Reshaping a nanobody against a DUF2750 domain-containing protein

The target was a DUF2750 domain-containing protein, with this sequence: MELQAKEIEAMSKKGSKDRYIYCIKRIVDSEQAWVLDDDGFALCGQNGSDKEVIMLWSAREYAANCAFDDWKDYKPKALSLDYLMNEFLPDLSKEQILVGIFPVPTLCDTPVVDAKDLLRDLEHICSEYF

The starting nanobody, numbered sequentially along its chain, was: QVQLQESGGGLVQAGGSLRLSCAASGRTSSLQLMGWFRQAPGKEREFVAAVSYLGKYKYYADSVKGRFTISRDNAKNTVFLQMNSLKPEDTAVYYCAGASFFRSSLGPSSFAYWGKGTQVTVSS

The predicted pose of the binder on its target:
Amino acid sequence: MELQAKEIEAMSKKGSKDRYIYCIKRIVDSEQAWVLDDDGFALCGQNGSDKEVIMLWSAREYAANCAFDDWKDYKPKALSLDYLMNEFLPDLSKEQILVGIFPVPTLCDTPVVDAKDLLRDLEHICSEYF
Amino acid sequence: QVQLQESGGGLVQAGGSLRLSCAASGRTSSLQLMGWFRQAPGKEREFVAAVSYLGKYKYYADSVKGRFTISRDNAKNTVFLQMNSLKPEDTAVYYCAGASFFRSSLGPSSFAYWGKGTQVTVSS
């Protein structure tokens, strides 16, 4: 709880590339990721695209901090790393849904990537632990 | 991999009822949305009804609202379409459809998995 607050403050001062790298390393280290759920995962549109974006966080508290306004009825839900890499990301790629990484309420530059690219990056990080 | 198999189609007189079933197999716990489309000869496939995984959200095309009821039994991995007060214009092949993610649009492009279809014929 207290460590999460300090991490949120530190991440708010970093650029989007640094937040992306930090987030995916934390997902591999903790072996889980977080989404917002209300009998369906929260999705939003992308400016200038027909593709929708699903948001992903490295910790419950980061996701919960974004559960306001249109997402006020959503709850954080954990996805295991196995499910994330073997089912979730492949399904997103098949349905052409993009992934937003580590949204912060006070920032407008959330990294948005293809699910295949995120999966490749996660596979790379996992291989470095061999 | 998700496979969908419809059943319950057939011939019925106008004003009658039918219940369609769609059995899902494979990674069925990941299907946030399941539903039904239909296609009459010479027409485009059109949305009929959809239901979220826990049943909190249900959607119906205006043409079937009040007559059709969608439901989902996750213990049986099955979605049902109860069709009452059937009309000749309901005659079509009915397709079960599934999506891993709950999209803002309910068009055919929002669904990744499809059954083979079951014929419903409503005679006057």
């Amino acid at each position: 709880m207290e460590l999460q607050a300090k991490e949120i403050e530190a991440m708010s001062k970093k650029g989007s590339k640094d937040r992306y790298i930090y987030c995916i390393k934390r997902i591999v280290d903790s072996e889980q990721a977080w989404v917002l759920d209300d009998d369906g995962f929260a999705l939003c549109g992308q400016n200038g695209s027909d593709k929708e974006v699903i948001m992903l966080w490295s910790a419950r508290e980061y996701a919960a901090n974004c559960a306001f306004d249109d997402w006020k009825d959503y709850k954080p839900k954990a996805l295991s790393l196995d499910y994330l890499m073997n089912e979730f990301l492949p399904d997103l790629s098949k349905e052409q849904i993009l992934v937003g990484i580590f949204p912060v309420p006070t920032l407008c530059d959330t990294p948005v990537v293809d699910a295949k690219d995120l999966l490749r990056d996660l596979e790379h990080i996992c291989s470095e632990y061999f | 991999q998700v496979q969908l198999q419809e059943s319950g189609g057939g011939l019925v007189q106008a004003g009658g009822s039918l219940r369609l079933s769609c059995a899902a197999s494979g990674r069925t716990s990941s299907l946030q949305l399941m539903g039904w489309f239909r296609q009459a000869p010479g027409k485009e496939r059109e949305f009929v009804a959809a239901v979220s995984y826990l049943g909190k959200y249900k959607y119906y095309a205006d043409s079937v609202k009040g007559r059709f009821t969608i439901s989902r039994d996750n213990a049986k991995n099955t979605v049902f379409l109860q069709m009452n007060s059937l009309k000749p214009e309901d005659t079509a092949v009915y397709y079960c459809a599934g999506a891993s993610f709950f999209r803002s649009s309910l068009g055919p492009s929002s669904f990744a998995y499809w059954g083979k279809g079951t014929q419903v014929t409503v005679s006057s």

All structures and changes in binding described here were predicted rather than measured.

The first step combined Lys56→Arg in CDR2 with Arg103→Ser in CDR3, and the complex was predicted to hold together far less tightly than with the starting design. Lys56 had formed a salt bridge with the target's Asp38, while Arg103 had formed one with its Glu52, hydrogen bonded to its Glu95 backbone and rested against its Ile97. The variant could not be placed reliably on the target. Serine lacks arginine's reach and charge, a plausible cost on an acidic surface, but neither replacement was tested alone. The starting design remained the reference, the design to beat.

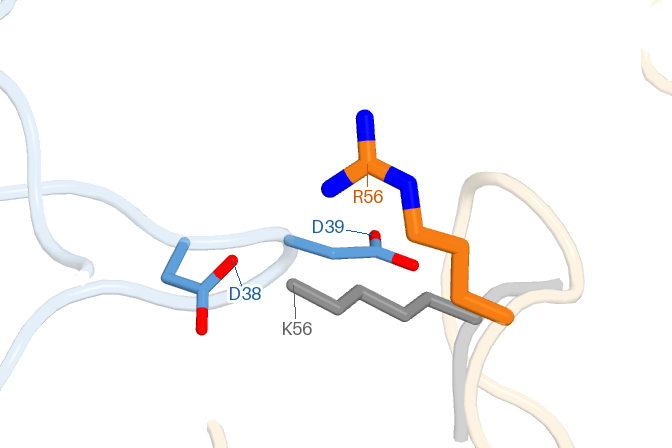
Lys56→Arg near the target's Asp38 and Asp39, overlaid on the earlier pose, with the old side chain gray, the new one orange and target residues blue. Dashes in these pictures mark polar contacts in a single prediction; only those that persist from model to model count as bonds in the text.

Next came Ser29→Tyr in CDR1 and Tyr53→Lys in CDR2, which together increased the predicted affinity. Ser29 had made no lasting contact, whereas the longer tyrosine lay against the target's Glu87 and hydrogen bonded to it. Position 53 bonded to the target's Asp39 through its backbone both before and after. The new contact suggested a role for Tyr29, although the lysine's charge could also have helped. Both replacements entered the reference.

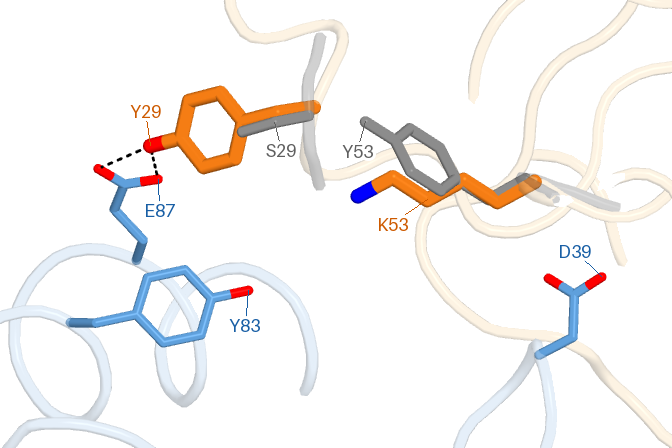
Ser29→Tyr and Tyr53→Lys, with the target's Asp39, Tyr83 and Glu87.

The computed effect of Tyr57→His in CDR2 was roughly neutral. Tyrosine had hydrogen bonded to the target's Asp38 and leaned on both it and Asp39. Histidine bonded to the Asp38 backbone and stayed against Asp39, while the binder's Ser100 lost a hydrogen bond to the target's Glu95. A smaller polar ring apparently did much the same job, and Tyr57 stayed.

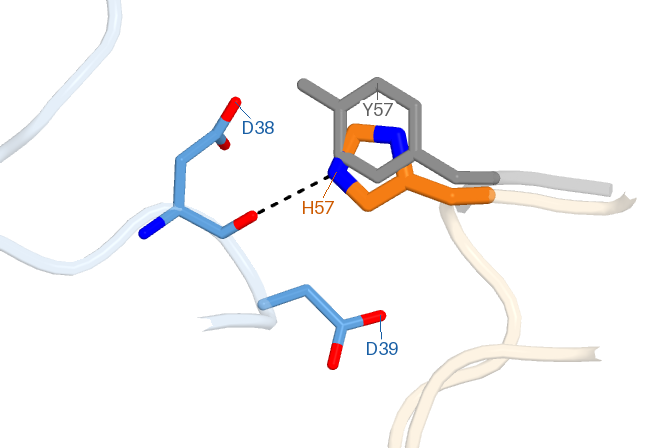
Tyr57→His beside the target's Asp38 and Asp39.

With Ser105→Gln in CDR3, modelled binding held steady. Neither side chain made a consistent contact with the target, so glutamine's longer reach seemed to find no partner. The reference was unchanged.

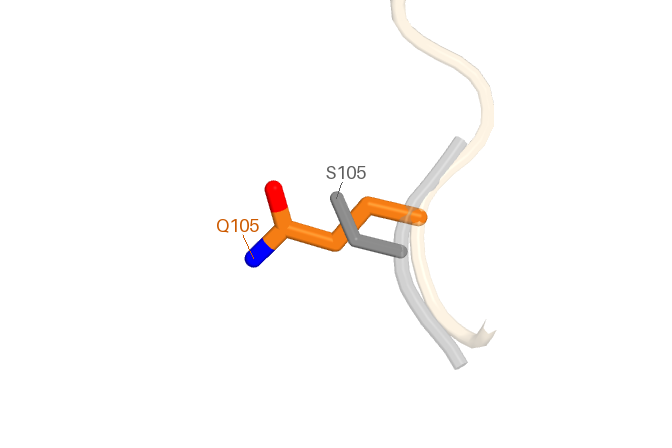
Ser105→Gln, with no target residue near enough to be drawn.

For Lys56→Asn in CDR2, the predicted strength of binding stayed about the same. The salt bridge to the target's Asp38 disappeared, and the binder's Ser52 no longer sat against the target's Asp39. Asparagine, however, kept the backbone bond to Asp39 and added a side-chain hydrogen bond to it. A positive charge here therefore looked dispensable when another polar contact took its place. Lys56 was retained.

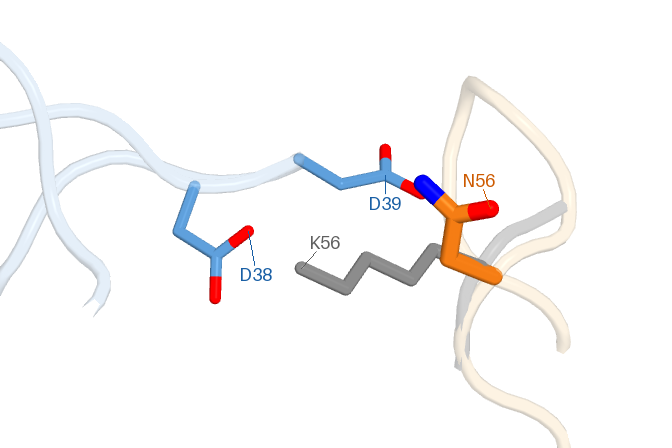
Lys56→Asn next to the target's Asp38 and Asp39.

The variant carrying Gln32→Arg in CDR1 was predicted to bind less tightly than the reference. Glutamine had nestled against the target's Gly40 and Phe41 and hydrogen bonded to the Phe41 backbone. Arginine still touched Phe41, but lost that bond and brought its positive charge close to the target's Lys77. Repulsion and the missing bond probably outweighed new contacts from the binder's Phe101 and Tyr113 to the target's Glu95 and Lys94, respectively. Even a largely acidic site can have a basic neighbor, and Gln32 stayed.

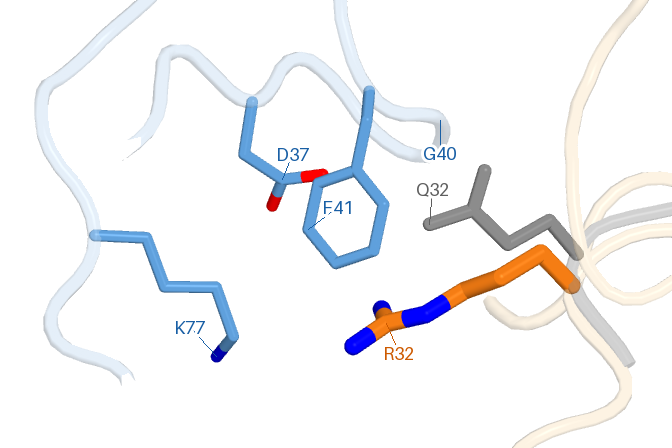
Gln32→Arg among the target's Asp37, Gly40, Phe41 and Lys77.

Leu54→Lys in CDR2 left the computed affinity essentially unaltered. Both residues lay against the target's Asp39 and bonded to it through their backbone, and the binder's Ser100 again lost a hydrogen bond to the target's Glu95. The lysine formed no salt bridge, a reminder that opposite charges can be neighbors without pairing. It was not carried forward.

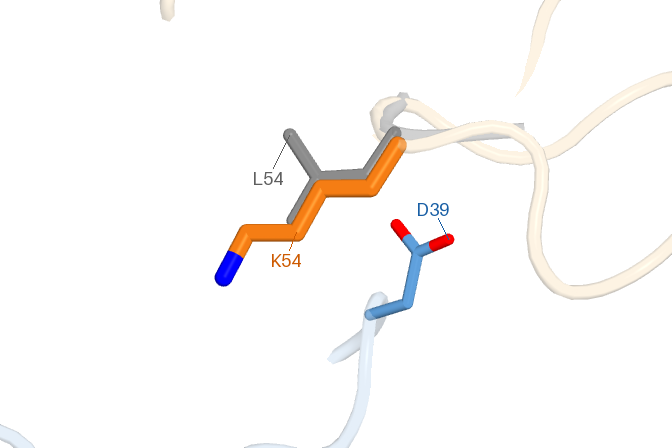
Leu54→Lys alongside the target's Asp39.

Phe102→Arg in CDR3 had a positive effect on predicted binding. Phenylalanine had simply rested on the target's Gly40, whereas arginine hydrogen bonded to the backbone of its Asp38 and Asp39. A loop with exposed carbonyls and acidic side chains likely suited a long, positively charged hydrogen bond donor better than a nonpolar ring. Arg102 joined the reference.

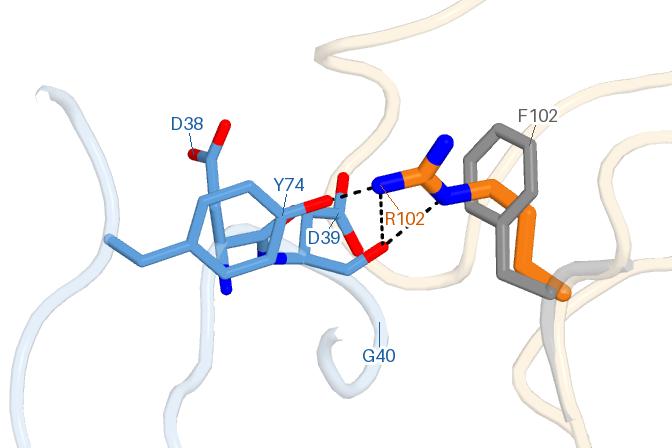
Phe102→Arg with the target's Asp38, Asp39, Gly40 and Tyr74.

The following step paired Ser52→Asp in CDR2 with Arg102→Lys in CDR3, and modelled binding worsened greatly. Ser52 had hydrogen bonded to the target's Asp39, and aspartate put a like charge there instead. Lys102 kept the bond to the Asp39 backbone but not the one to Asp38. Elsewhere, the binder's Gln32 lost its bond to the target's Phe41, and Lys56 stopped packing against the target's Asp38, though Phe101 gained contact with its Glu95. Both repulsion and poorer hydrogen bonding could have contributed, in unknown shares. Neither replacement was kept.

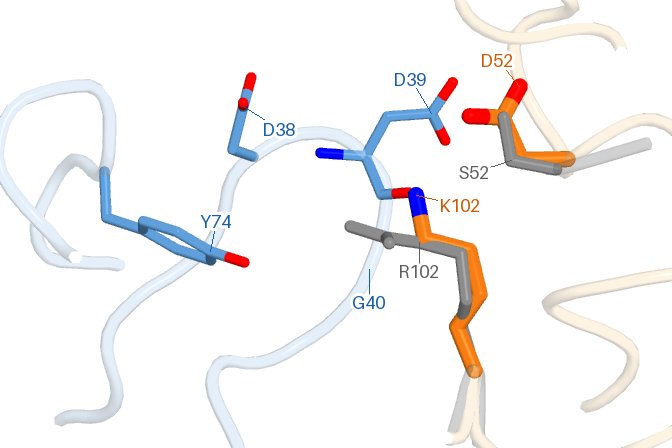
Ser52→Asp and Arg102→Lys near the target's Asp38, Asp39, Gly40 and Tyr74.

With Lys53→Trp in CDR2, the expected strength of binding persisted at about the same level. Like tyrosine and lysine before it, tryptophan bonded to the target's Asp39 through its backbone alone, which suggested that the side chain mattered little here. Lys53 remained.

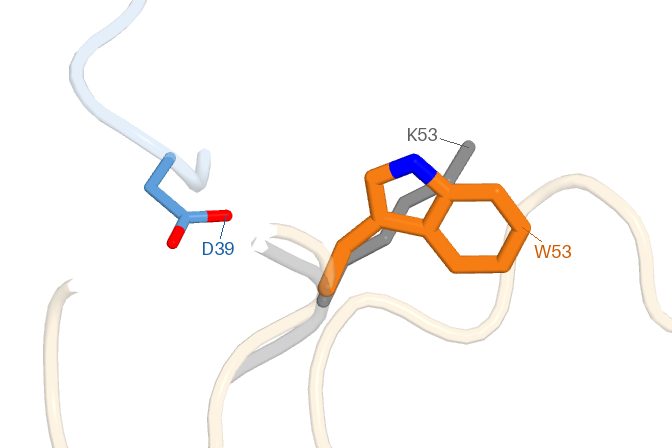
Lys53→Trp near the target's Asp39.

The Ala99→Ser variant, altered in CDR3, was predicted to bind more tightly than the reference. Alanine had only grazed the target's Glu95, and serine's hydroxyl supplied a hydrogen bond to it. The neighboring contacts shifted too. The binder's Arg102 gained a hydrogen bond to the target's Tyr74, and Arg103 gained a salt bridge to Glu95 while giving up its bond to that residue's backbone and its packing against the target's Glu52. The binder's Ser100 also lost its side-chain bond to Glu95. The benefit may have come from this whole rearrangement, and Ser99 entered the reference.

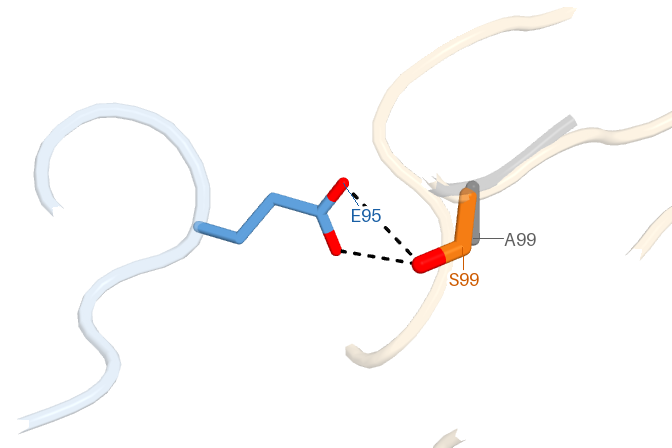
Ala99→Ser beside the target's Glu95.

Together, Gly55→Leu in CDR2 and Phe101→Leu in CDR3 sharply decreased the predicted affinity. Gly55 had bonded through its backbone to the target's Asp39, and Phe101 had sat among the target's Phe41, Phe88, Asp91, Leu92 and Ile97. No dependable arrangement of the complex emerged for the variant. Leucine might have underfilled that mostly hydrophobic patch, or strained a turn that needed glycine, and this step could not distinguish the two. Both were discarded.

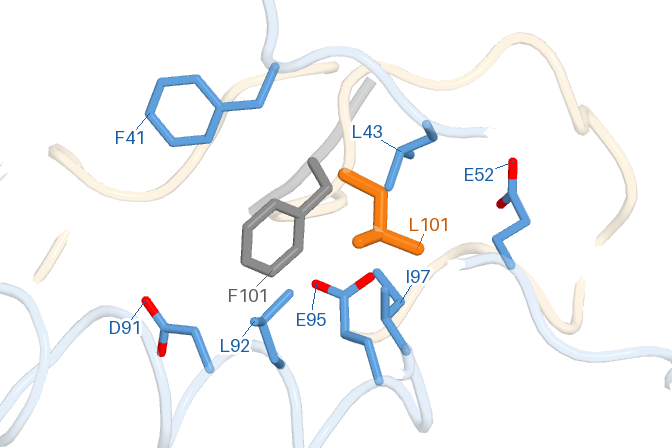
Phe101→Leu overlaid on the earlier pose, with the target's Phe41, Leu43, Glu52, Asp91, Leu92, Glu95 and Ile97.

Ser105→His in CDR3 was close to neutral for computed binding. Serine by now brushed the target's Glu52, and histidine only skimmed it and Asp50. As with glutamine, the position seemed too peripheral to matter, and Ser105 stayed.

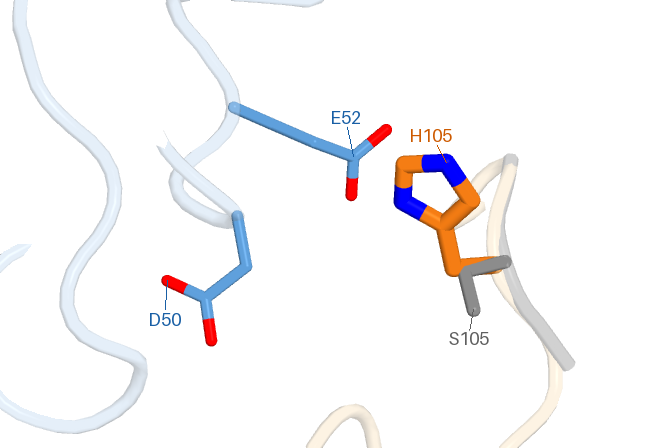
Ser105→His near the target's Asp50 and Glu52.

Modelled binding was also steady with Ser110→Tyr in CDR3. Serine had scarcely reached the target's Glu95, while tyrosine hydrogen bonded to the backbone of its Asp50, and the binder's Arg103 regained its bond to the Glu95 backbone. The contacts did not explain why these additions brought no clear gain. The reference kept Ser110.

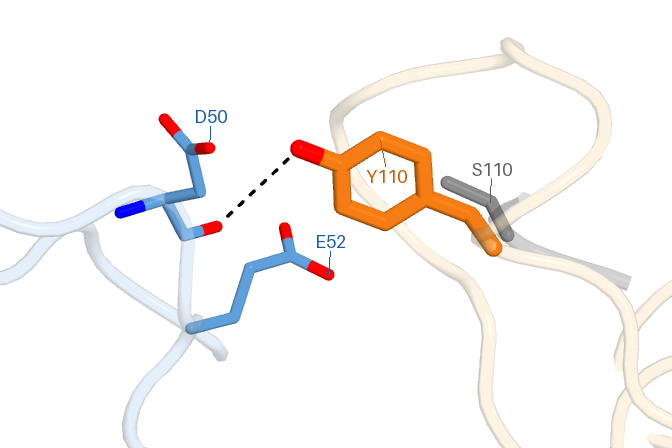
Ser110→Tyr with the target's Asp50 and Glu52.

For Ser104→Tyr in CDR3, predicted binding strength barely moved. Serine had bonded to the target's Glu52 through both backbone and side chain. Tyrosine kept the backbone bond and traded the other for packing, while the binder's Arg103 and Ser105 picked up contacts with the same glutamate. The exchange appeared to be even, so Ser104 remained.

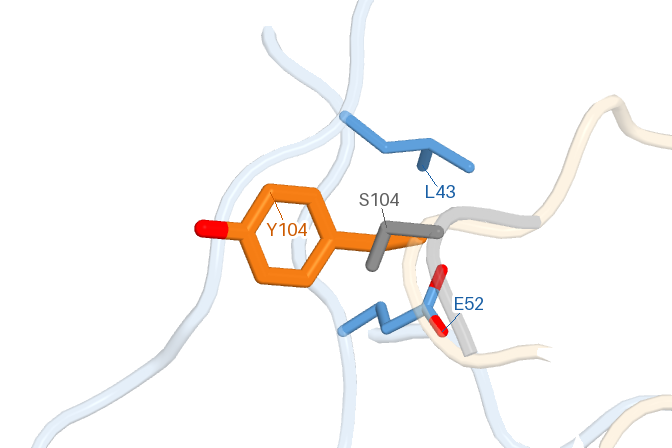
Ser104→Tyr beside the target's Leu43 and Glu52.

The complex with Ala112→Met in CDR3 was predicted to be less tight than the reference. Alanine had fitted against the target's Glu95, and methionine extended to its Lys94 as well. The binder's Tyr113 lost its own contact with Lys94, though Phe101 gained one with Glu95. The larger side chain may simply have displaced a useful neighbor, and Ala112 was kept.

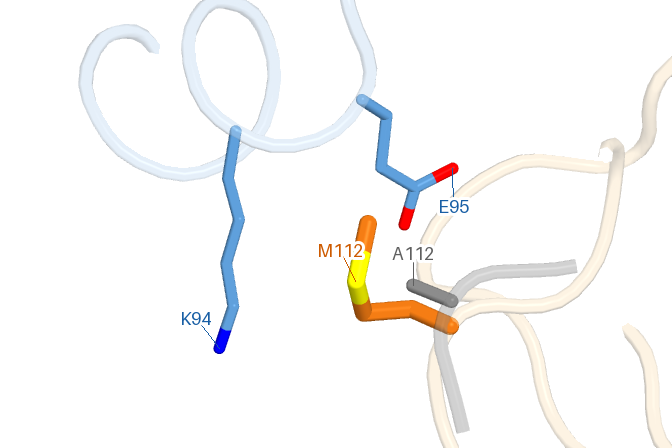
Ala112→Met against the target's Lys94 and Glu95.

The best design overall carried Ser29→Tyr, Tyr53→Lys, Ala99→Ser and Phe102→Arg. It was predicted to bind far better than the starting nanobody, with a confidently modelled interface. Its sequence was: QVQLQESGGGLVQAGGSLRLSCAASGRTYSLQLMGWFRQAPGKEREFVAAVSKLGKYKYYADSVKGRFTISRDNAKNTVFLQMNSLKPEDTAVYYCAGSSFRRSSLGPSSFAYWGKGTQVTVSS

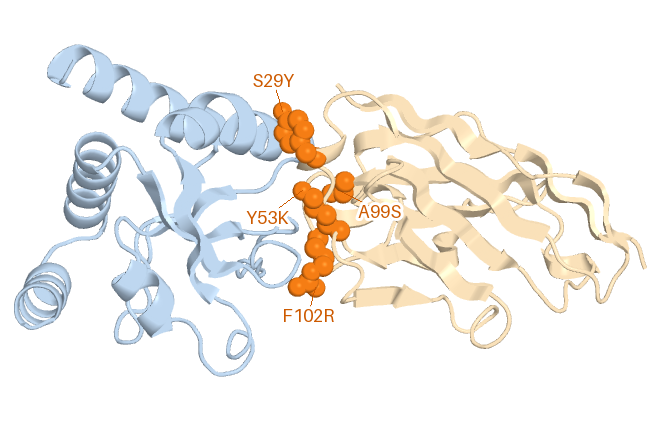
The whole final complex, with the target pale blue, the binder pale orange and side chains that differ from the start as orange spheres.

Taken together, the predictions favored a hydrophobic center surrounded by hydrogen bond donors and well-placed positive charges. The binder's Phe101 supplied the center, facing the target's Phe41, Phe88, Leu92 and Ile97, although its importance was never tested alone. The target's Asp38 and Asp39 were held by the CDR2 backbone, a small hydroxyl at binder position 52 and arginine at 102. Its Glu52 and Glu95 were met by the binder's Ser99, Arg103 and Ser104, and its Glu87 and Asp91 by Arg27, with Tyr29 also bonding to Glu87. Binder positions 53, 54, 56, 57, 104, 105 and 110 tolerated the single replacements tried, without clear gain.

The predictions also favored a neutral glutamine at binder position 32 over a positive charge near the target's Lys77, and a small side chain at 112. On less direct evidence, from paired replacements, they argued against an acid at 52 facing the target's Asp39, bulk at Gly55, and shrinking Phe101, Arg102 or Arg103.